User: Here is the target, a gamma-glutamylcyclotransferase family protein: MIEHPVGEERPFFVYGTLRPGGYNHDRFLAGRIGTEADAVLHGAVLHDGPGYPYVVPAHGGRVVGTLLTPSSGDYSDLFGLLDRLELPVGYERVAMDVERVRDGARVSAWVFLASPDAPLGPVIESGDWFDRP

And here is the starting design, a 94-residue minibinder: IRAEYAGMSKAEQDAEYARLAKEIREIGAKAFKAGRPLTPEERAEIMRKIRLALILAALDPEDKAIRVNQLRRLALAYGLYKELRPDIQEVANQ

Modelled complex:
């Protein structure tokens, strides 16, 4: 029996330590990712945090990140892994449209947004976790 | 407390870990929303709960890395990582 997640499959927009080059990317995602594409989430802002960032909806903001598509056959496992990794520490998974940079396409993706109880730090004006002061 | 946790099923251990993580965030959110630092009592309670959750992480080799990462992030979020780093590193290195 093949178990499918609720709704259609979506890539994952990551904007912090899970991005390629981030501390947690290889630790948790090695062997699970089929494709990586540069992307931008509009209508949100990136906040500093205690060594990892938060994203919240915000008019006129933008956040730089990466669209991750799971390796063939790995979607359900990646979906479950990311929920187990992120939800207990104050994130909520939400479907949002992101812009894929190479072609401008609008892609519906899973995004882990800060929950209401997240201890937000200052806004990172660049919108890019790898370009912060 | 370790013997009690070791006697739980995987499902029971997962539920207890989730409960501890939620309680930690609830304590922290109360202080954050009020715009105040944690009280000494709140700091002690969060530290105790993180140490309990570390025992659960140590008992679960499959999920240990995920849980150590989460407990480090919670300790950082509430300004307790300096105090908890030896406990977290001990579990990570087992």

Where do they meet?

Advisor: Binder helix 4 lies against target residues Leu81 to Val89 and reaches Asn24, Phe28 and Tyr52. Binder helix 2 meets target Val89 and the loop carrying Asp117 and Pro119. All structures and outcomes here are computed predictions about the interface, not measurements.

User: Is Leu74Ile, in the first round, predicted to improve the binder?

Advisor: No, it is a large step backward. Binder Leu74 rests on target Val89, and the variant has no reliable binding pose. Isoleucine is similarly hydrophobic but branches nearer the backbone, so shape may matter.

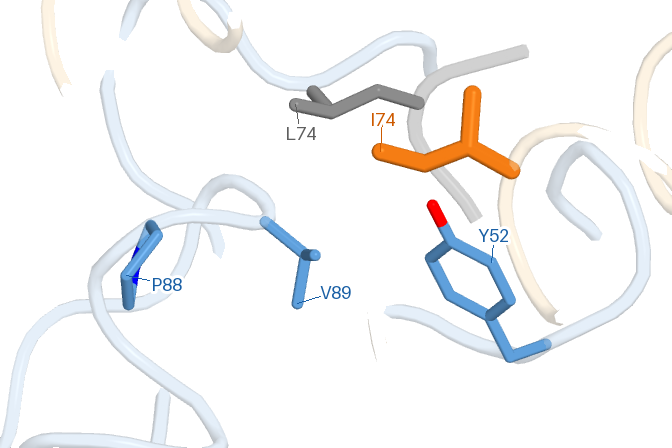
Leu74Ile, with the old side chain gray, the new one orange, and target Tyr52, Pro88 and Val89 blue. Here and below, any dashes link polar atoms that lie close in one sampled model; the discussion ignores those that don't recur across predictions.

User: Is Arg25His/Phe32Leu/Arg73Met tolerated?

Advisor: No, much predicted affinity is lost, and placement becomes uncertain. Binder Arg25 and Arg73 normally form salt bridges with target Asp117 and Glu86, while binder Phe32 touches target Pro119. Removing both positive charges plausibly hurts, though no substitution is isolated.

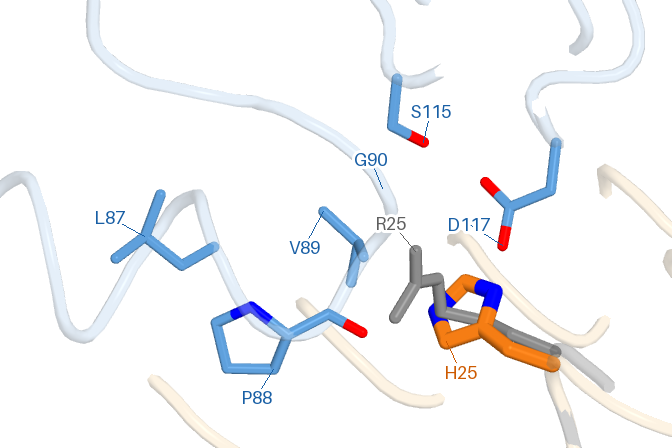
Arg25His, overlaid on the earlier pose, near target Val89, Gly90 and Asp117.

User: Is Arg25Asn alone expected to bind worse?

Advisor: Yes, far worse, without a dependable pose. Arginine lies along target Val89 and Gly90 while pairing with Asp117. Short, neutral asparagine probably cannot do both jobs.

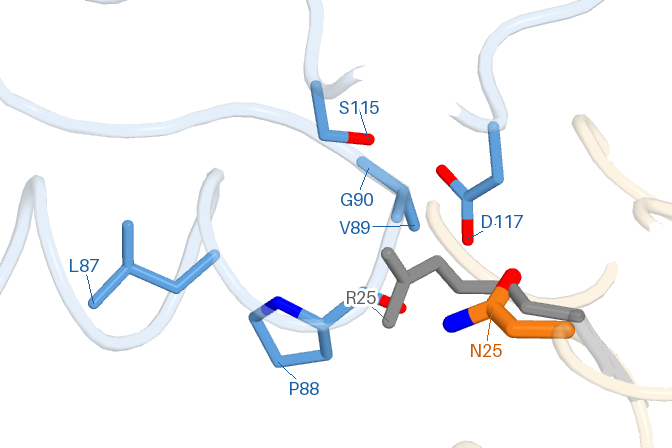
Arg25Asn, overlaid on the earlier pose, near target Val89, Gly90 and Asp117.

User: Would Arg25Asn/Gln70Trp/Leu74Gln bind less well than the start?

Advisor: Yes, far less well in the prediction, with no clear docking. Binder Gln70 originally hydrogen-bonds to the backbone of target Arg84 and Leu85. Tryptophan may crowd that spot, and polar glutamine may suit target Val89 poorly, but Arg25Asn is already damaging alone.

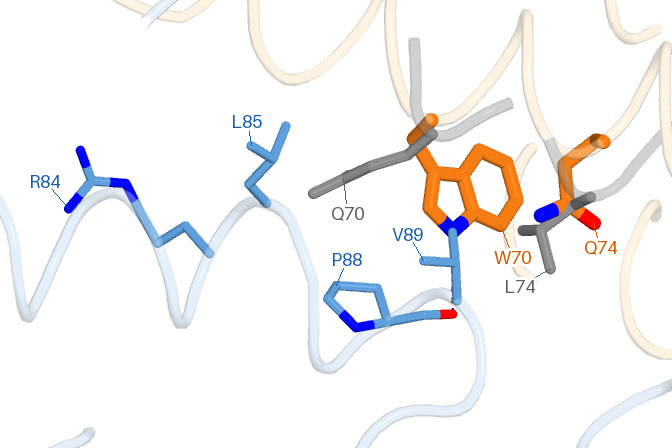
Gln70Trp/Leu74Gln beside target Arg84, Leu85, Pro88 and Val89.

User: Any binding penalty from Arg25Asp/Ala65Val/Leu74Phe?

Advisor: Yes, a large predicted penalty, and the pose is unresolved. Aspartate could repel target Asp117, while the other substitutions add bulk near target Phe28 and Val89. Their effects cannot be separated.

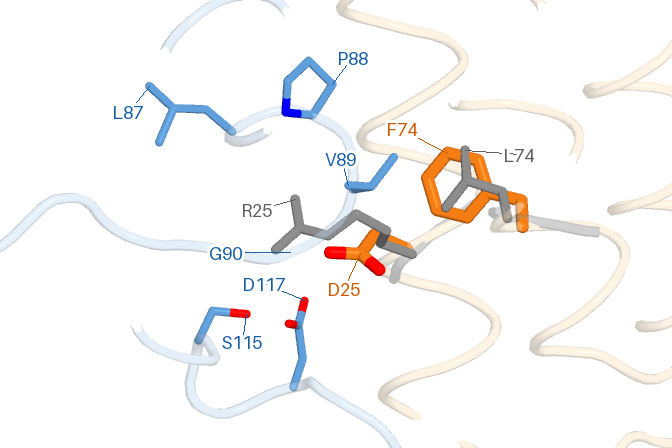
Arg25Asp/Leu74Phe, overlaid on the earlier pose, near target Val89 and Asp117.

User: Is Asn69Ala predicted to be an improvement?

Advisor: No, a major setback, with no trustworthy placement. Binder Asn69 hydrogen-bonds to target Asn24 and leans on Phe28. Alanine's side chain cannot hydrogen-bond, which suggests that this position needs a polar group.

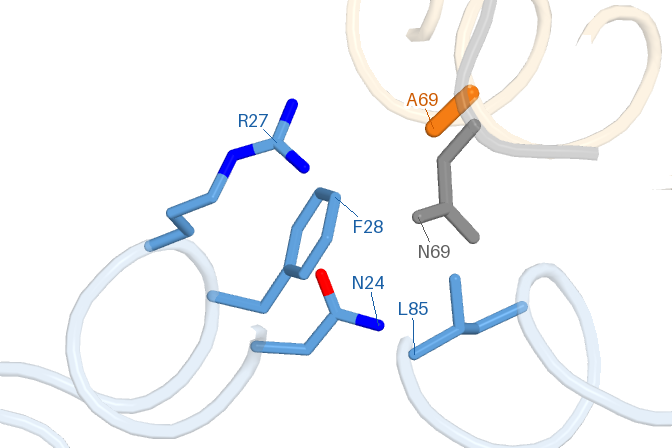
Asn69Ala beside target Asn24, Arg27 and Phe28.

User: Is Arg25Pro tolerated without loss of affinity?

Advisor: No, predicted affinity falls sharply, and no convincing complex emerges. Proline cannot form the salt bridge to target Asp117 and may also distort binder helix 2.

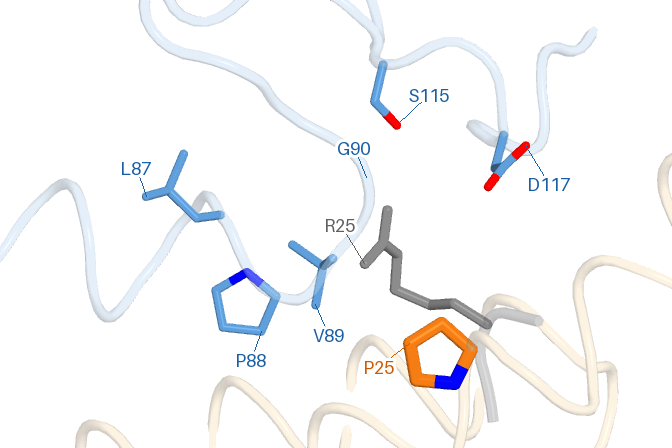
Arg25Pro beside target Val89, Gly90 and Asp117.

User: Is Asn69Asp going to bind worse?

Advisor: No, it is predicted to bind far better. Aspartate keeps the contacts with target Asn24 and Phe28 and adds a hydrogen bond and packing with Tyr52. Its charge may also suit nearby target Arg27. Elsewhere, binder Tyr78 meets target Pro119, and binder Arg25 leaves target Gly90. This becomes the best design so far, and Asn69Asp is carried forward.

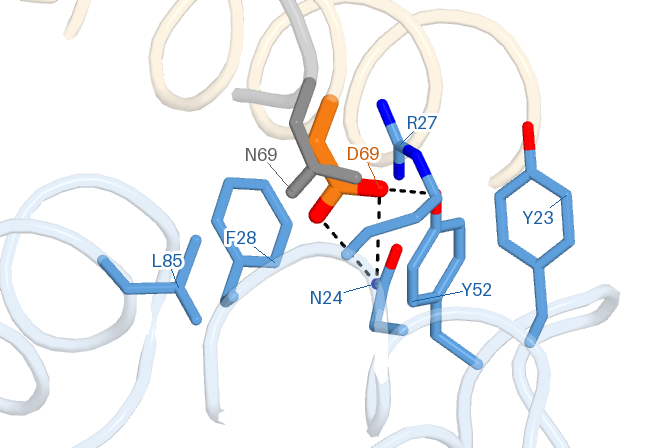
Asn69Asp beside target Asn24, Arg27, Phe28 and Tyr52.

User: Would adding Arg25Met/Ile66Ala/Ala77Arg weaken binding?

Advisor: Yes, modelled binding is much weaker, and the pose is uncertain. Methionine lacks the charge to pair with target Asp117, and alanine shrinks the side chain covering target Phe28, Leu81, Arg84 and Leu85. Arginine adds bulk where binder Ala77 only grazes the target. Any of these could contribute.

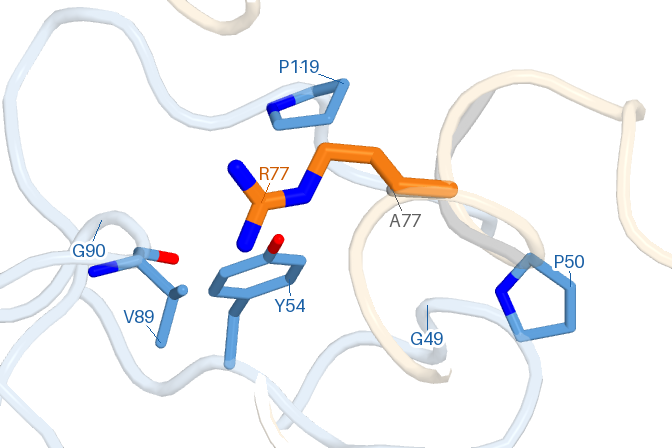
Ala77Arg, overlaid on the earlier pose, near target Pro50, Tyr54 and Pro119.

User: Any penalty from Asp69Ser?

Advisor: Yes, a heavy one in the prediction. Serine still touches target Phe28 but loses the hydrogen bonds to Asn24 and Tyr52. A new bond from binder Arg73 to the backbone of target Leu85 does not compensate. Polarity alone seems insufficient without aspartate's reach and charge.

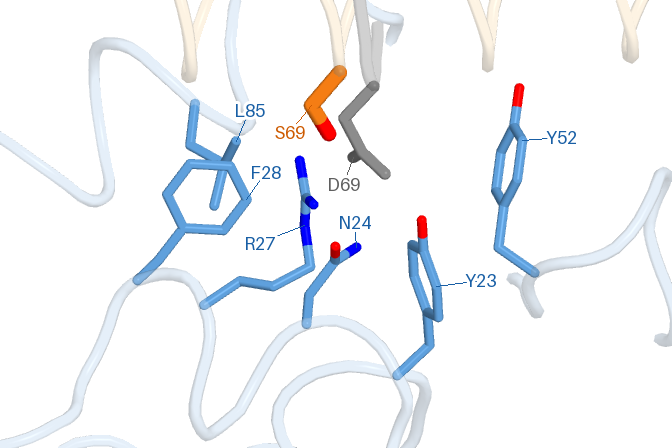
Asp69Ser beside target Asn24, Phe28 and Tyr52.

User: Does Asp63Glu/Asp69Tyr/Arg73Met improve on the best design so far?

Advisor: No, it is predicted to be far worse, and cannot be placed reliably. Glutamate retains the charge that pairs with target Arg84. However, tyrosine replaces the compact group bonding to target Asn24 and Tyr52, and methionine cannot form a salt bridge with target Glu86. Those two are likelier culprits, though neither is isolated.

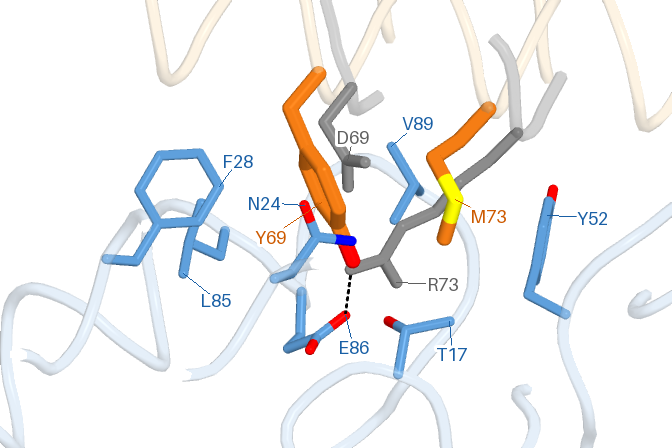
Asp69Tyr/Arg73Met beside target Asn24, Tyr52 and Glu86.

User: Is Phe32His/Ile66Tyr/Arg73Ala tolerated?

Advisor: No, computed affinity drops steeply, with no settled pose. Histidine is more polar against target Pro119 and Leu120, and tyrosine is bulkier against the patch around target Phe28. Alanine gives up arginine's reach to target Tyr52, Glu86 and Val89. The blame may be shared.

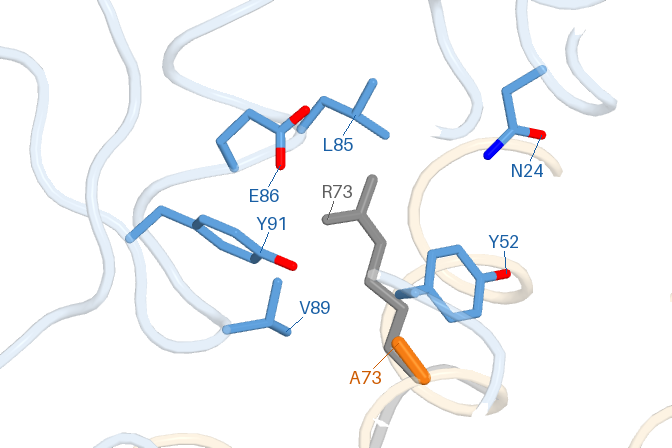
Arg73Ala, overlaid on the earlier pose, near target Tyr52, Glu86 and Val89.

User: Is Ala65Glu/Arg72Lys/Leu76Phe expected to bind worse?

Advisor: Yes, far worse. Binder Glu65 gains a salt bridge to target Arg27, binder Lys72 makes no lasting contact, and position 76 shifts from target Tyr52 to Pro50. These changes do not readily explain the drop, though binder Asp69 also loses its hydrogen bond to target Asn24, which may matter.

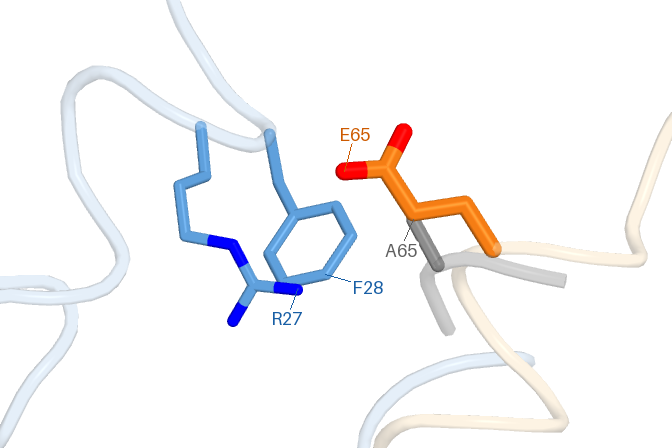
Ala65Glu beside target Arg27 and Phe28.

User: Would Ile46Met/Gln70Asn/Leu76Lys bind less well?

Advisor: No, it is predicted to bind better. The shorter binder Asn70 keeps the backbone hydrogen bonds to target Arg84 and Leu85. Position 76 trades packing on target Tyr52 for a glancing touch on Pro50, and position 46, in helix 3, still has no stable target contact. Binder Tyr17, Ala21 and Arg25 now settle against target Pro88, suggesting a closer fit of helix 2. No single substitution can take the credit, and all three join the best design so far.

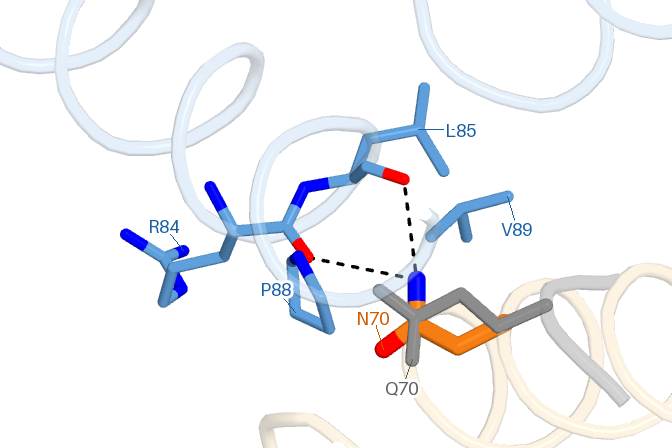
Gln70Asn beside target Arg84, Leu85, Pro88 and Val89.

User: Any penalty from Arg25Ser/Arg72Lys/Arg73Gln?

Advisor: Yes, a severe predicted penalty, with no credible docking. Lysine keeps a positive charge at the position near target Arg27, while serine and glutamine remove the charges pairing with target Asp117 and Glu86. Losing those bridges is a plausible cause.

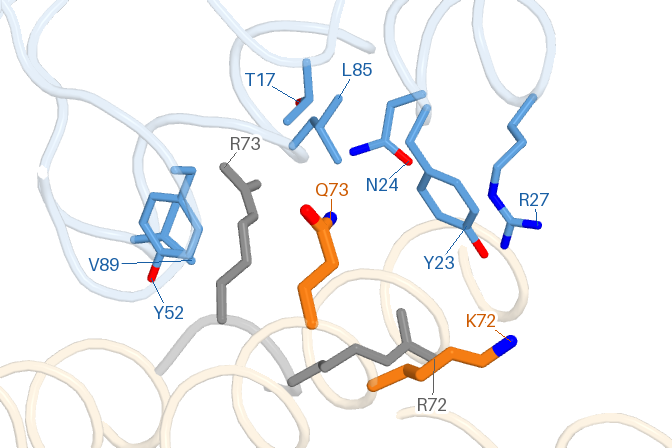
Arg72Lys/Arg73Gln beside target Arg27, Tyr52 and Leu85.

User: Is Tyr17Phe/Ile66Tyr/Arg72Gln a predicted improvement?

Advisor: No, a step backward. Binder Phe17 still touches target Pro88, and binder Tyr66 keeps isoleucine's partners. Glutamine removes a like charge beside target Arg27, which ought to help, so the contacts leave this loss unexplained.

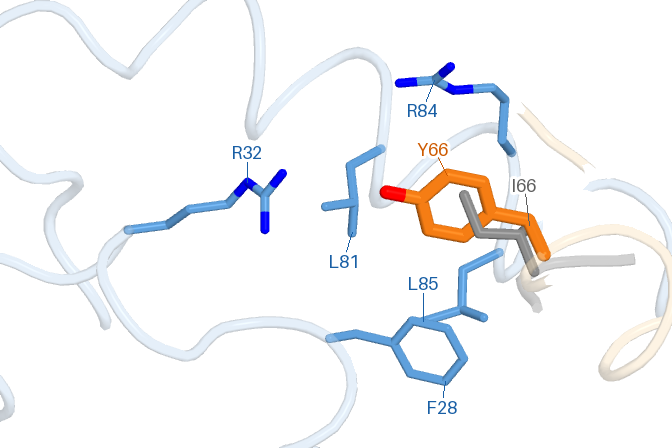
Ile66Tyr beside target Phe28, Leu81, Arg84 and Leu85.

User: Is Ile66Tyr tolerated by itself?

Advisor: No, the predicted loss of affinity is large. Tyrosine still covers target Phe28, Leu81, Arg84 and Leu85, but binder Asp69 loses its bond to target Asn24, and binder Arg25 and Asp63 lose some packing. The ring may nudge the binder out of position. The previous round's other substitutions apparently soften the damage.

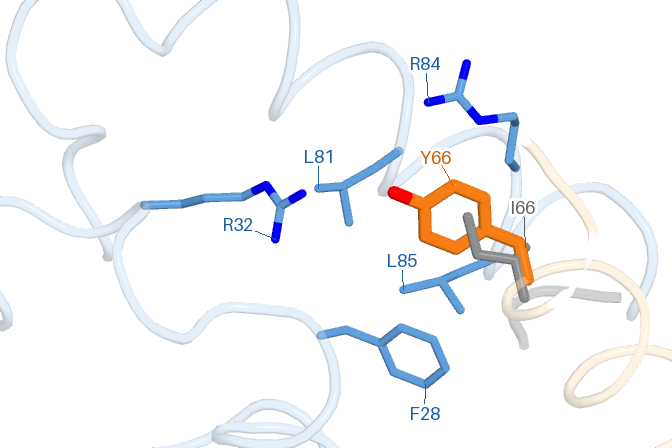
Ile66Tyr with target Phe28, Leu81, Arg84 and Leu85.

User: Is Ala29Arg going to bind worse?

Advisor: No, about equally in the prediction. Like alanine, arginine touches target Asp117, but it forms no salt bridge, and binder Asp63 and Tyr78 lose packing contacts. The substitution is not kept.

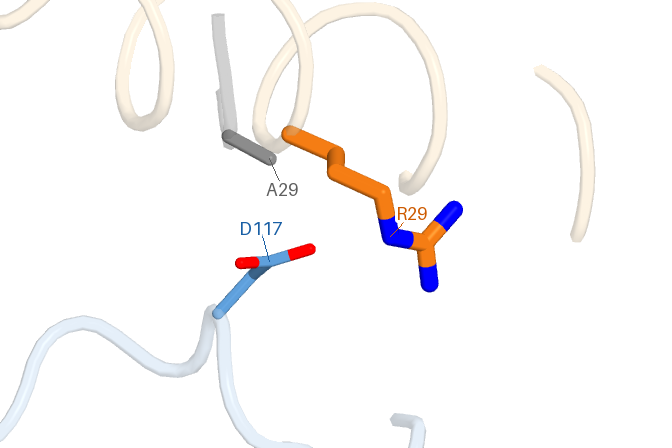
Ala29Arg beside target Asp117.

User: Would Arg25Ser/Arg73Tyr/Lys76Arg bind less well?

Advisor: Yes, predicted binding is far weaker, and the pose is in doubt. Lys76Arg conserves charge at a marginal contact with target Pro50. Serine and tyrosine cannot replace the salt bridges to target Asp117 and Glu86, which probably matters more.

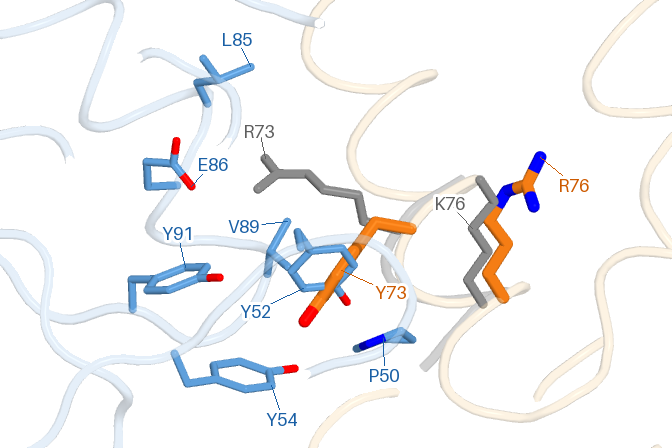
Arg73Tyr/Lys76Arg, overlaid on the earlier pose, near target Pro50, Tyr52 and Glu86.

User: Which design is best overall?

Advisor: The one carrying Ile46Met/Asn69Asp/Gln70Asn/Leu76Lys is predicted to bind far better than the start, with a confidently modelled interface. Its sequence is: IRAEYAGMSKAEQDAEYARLAKEIREIGAKAFKAGRPLTPEERAEMMRKIRLALILAALDPEDKAIRVDNLRRLAKAYGLYKELRPDIQEVANQ

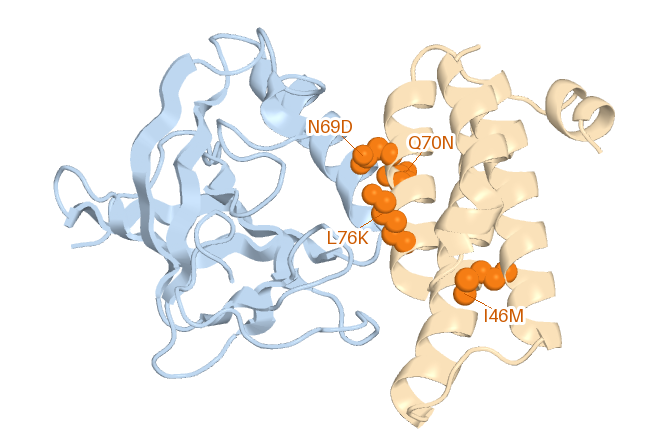
The final complex, with the target pale blue, the binder pale orange and the substituted side chains as orange spheres.

User: What does this target want from a binder?

Advisor: The predictions favor well-placed charges around closely fitting hydrophobic contacts. Binder position 69 does best as aspartate, which in the final design hydrogen-bonds to target Asn24 and forms a salt bridge with Arg27. Arginine is favored at binder positions 25 and 73, lying along target Val89 and pairing with Asp117 and Glu86, although position 73 is only ever changed in combination.

Binder Ile66 suits the patch of target Phe28, Leu81 and Leu85, and binder Leu74 suits target Val89. An amide at binder position 70 bonds to the target backbone, with asparagine favored in the company of Met46 and Lys76. Around these, binder Tyr17 and Ala21 cover target Pro88, binder Phe32 and Tyr78 cover target Pro119, and binder Asp63 pairs with target Arg84.

The predictions argue against replacing binder Arg25 or Arg73, and against alanine or serine at 69, tyrosine at 66 and even isoleucine at 74. Simply adding a charge near an opposite one, as Ala29Arg does, brings no predicted gain.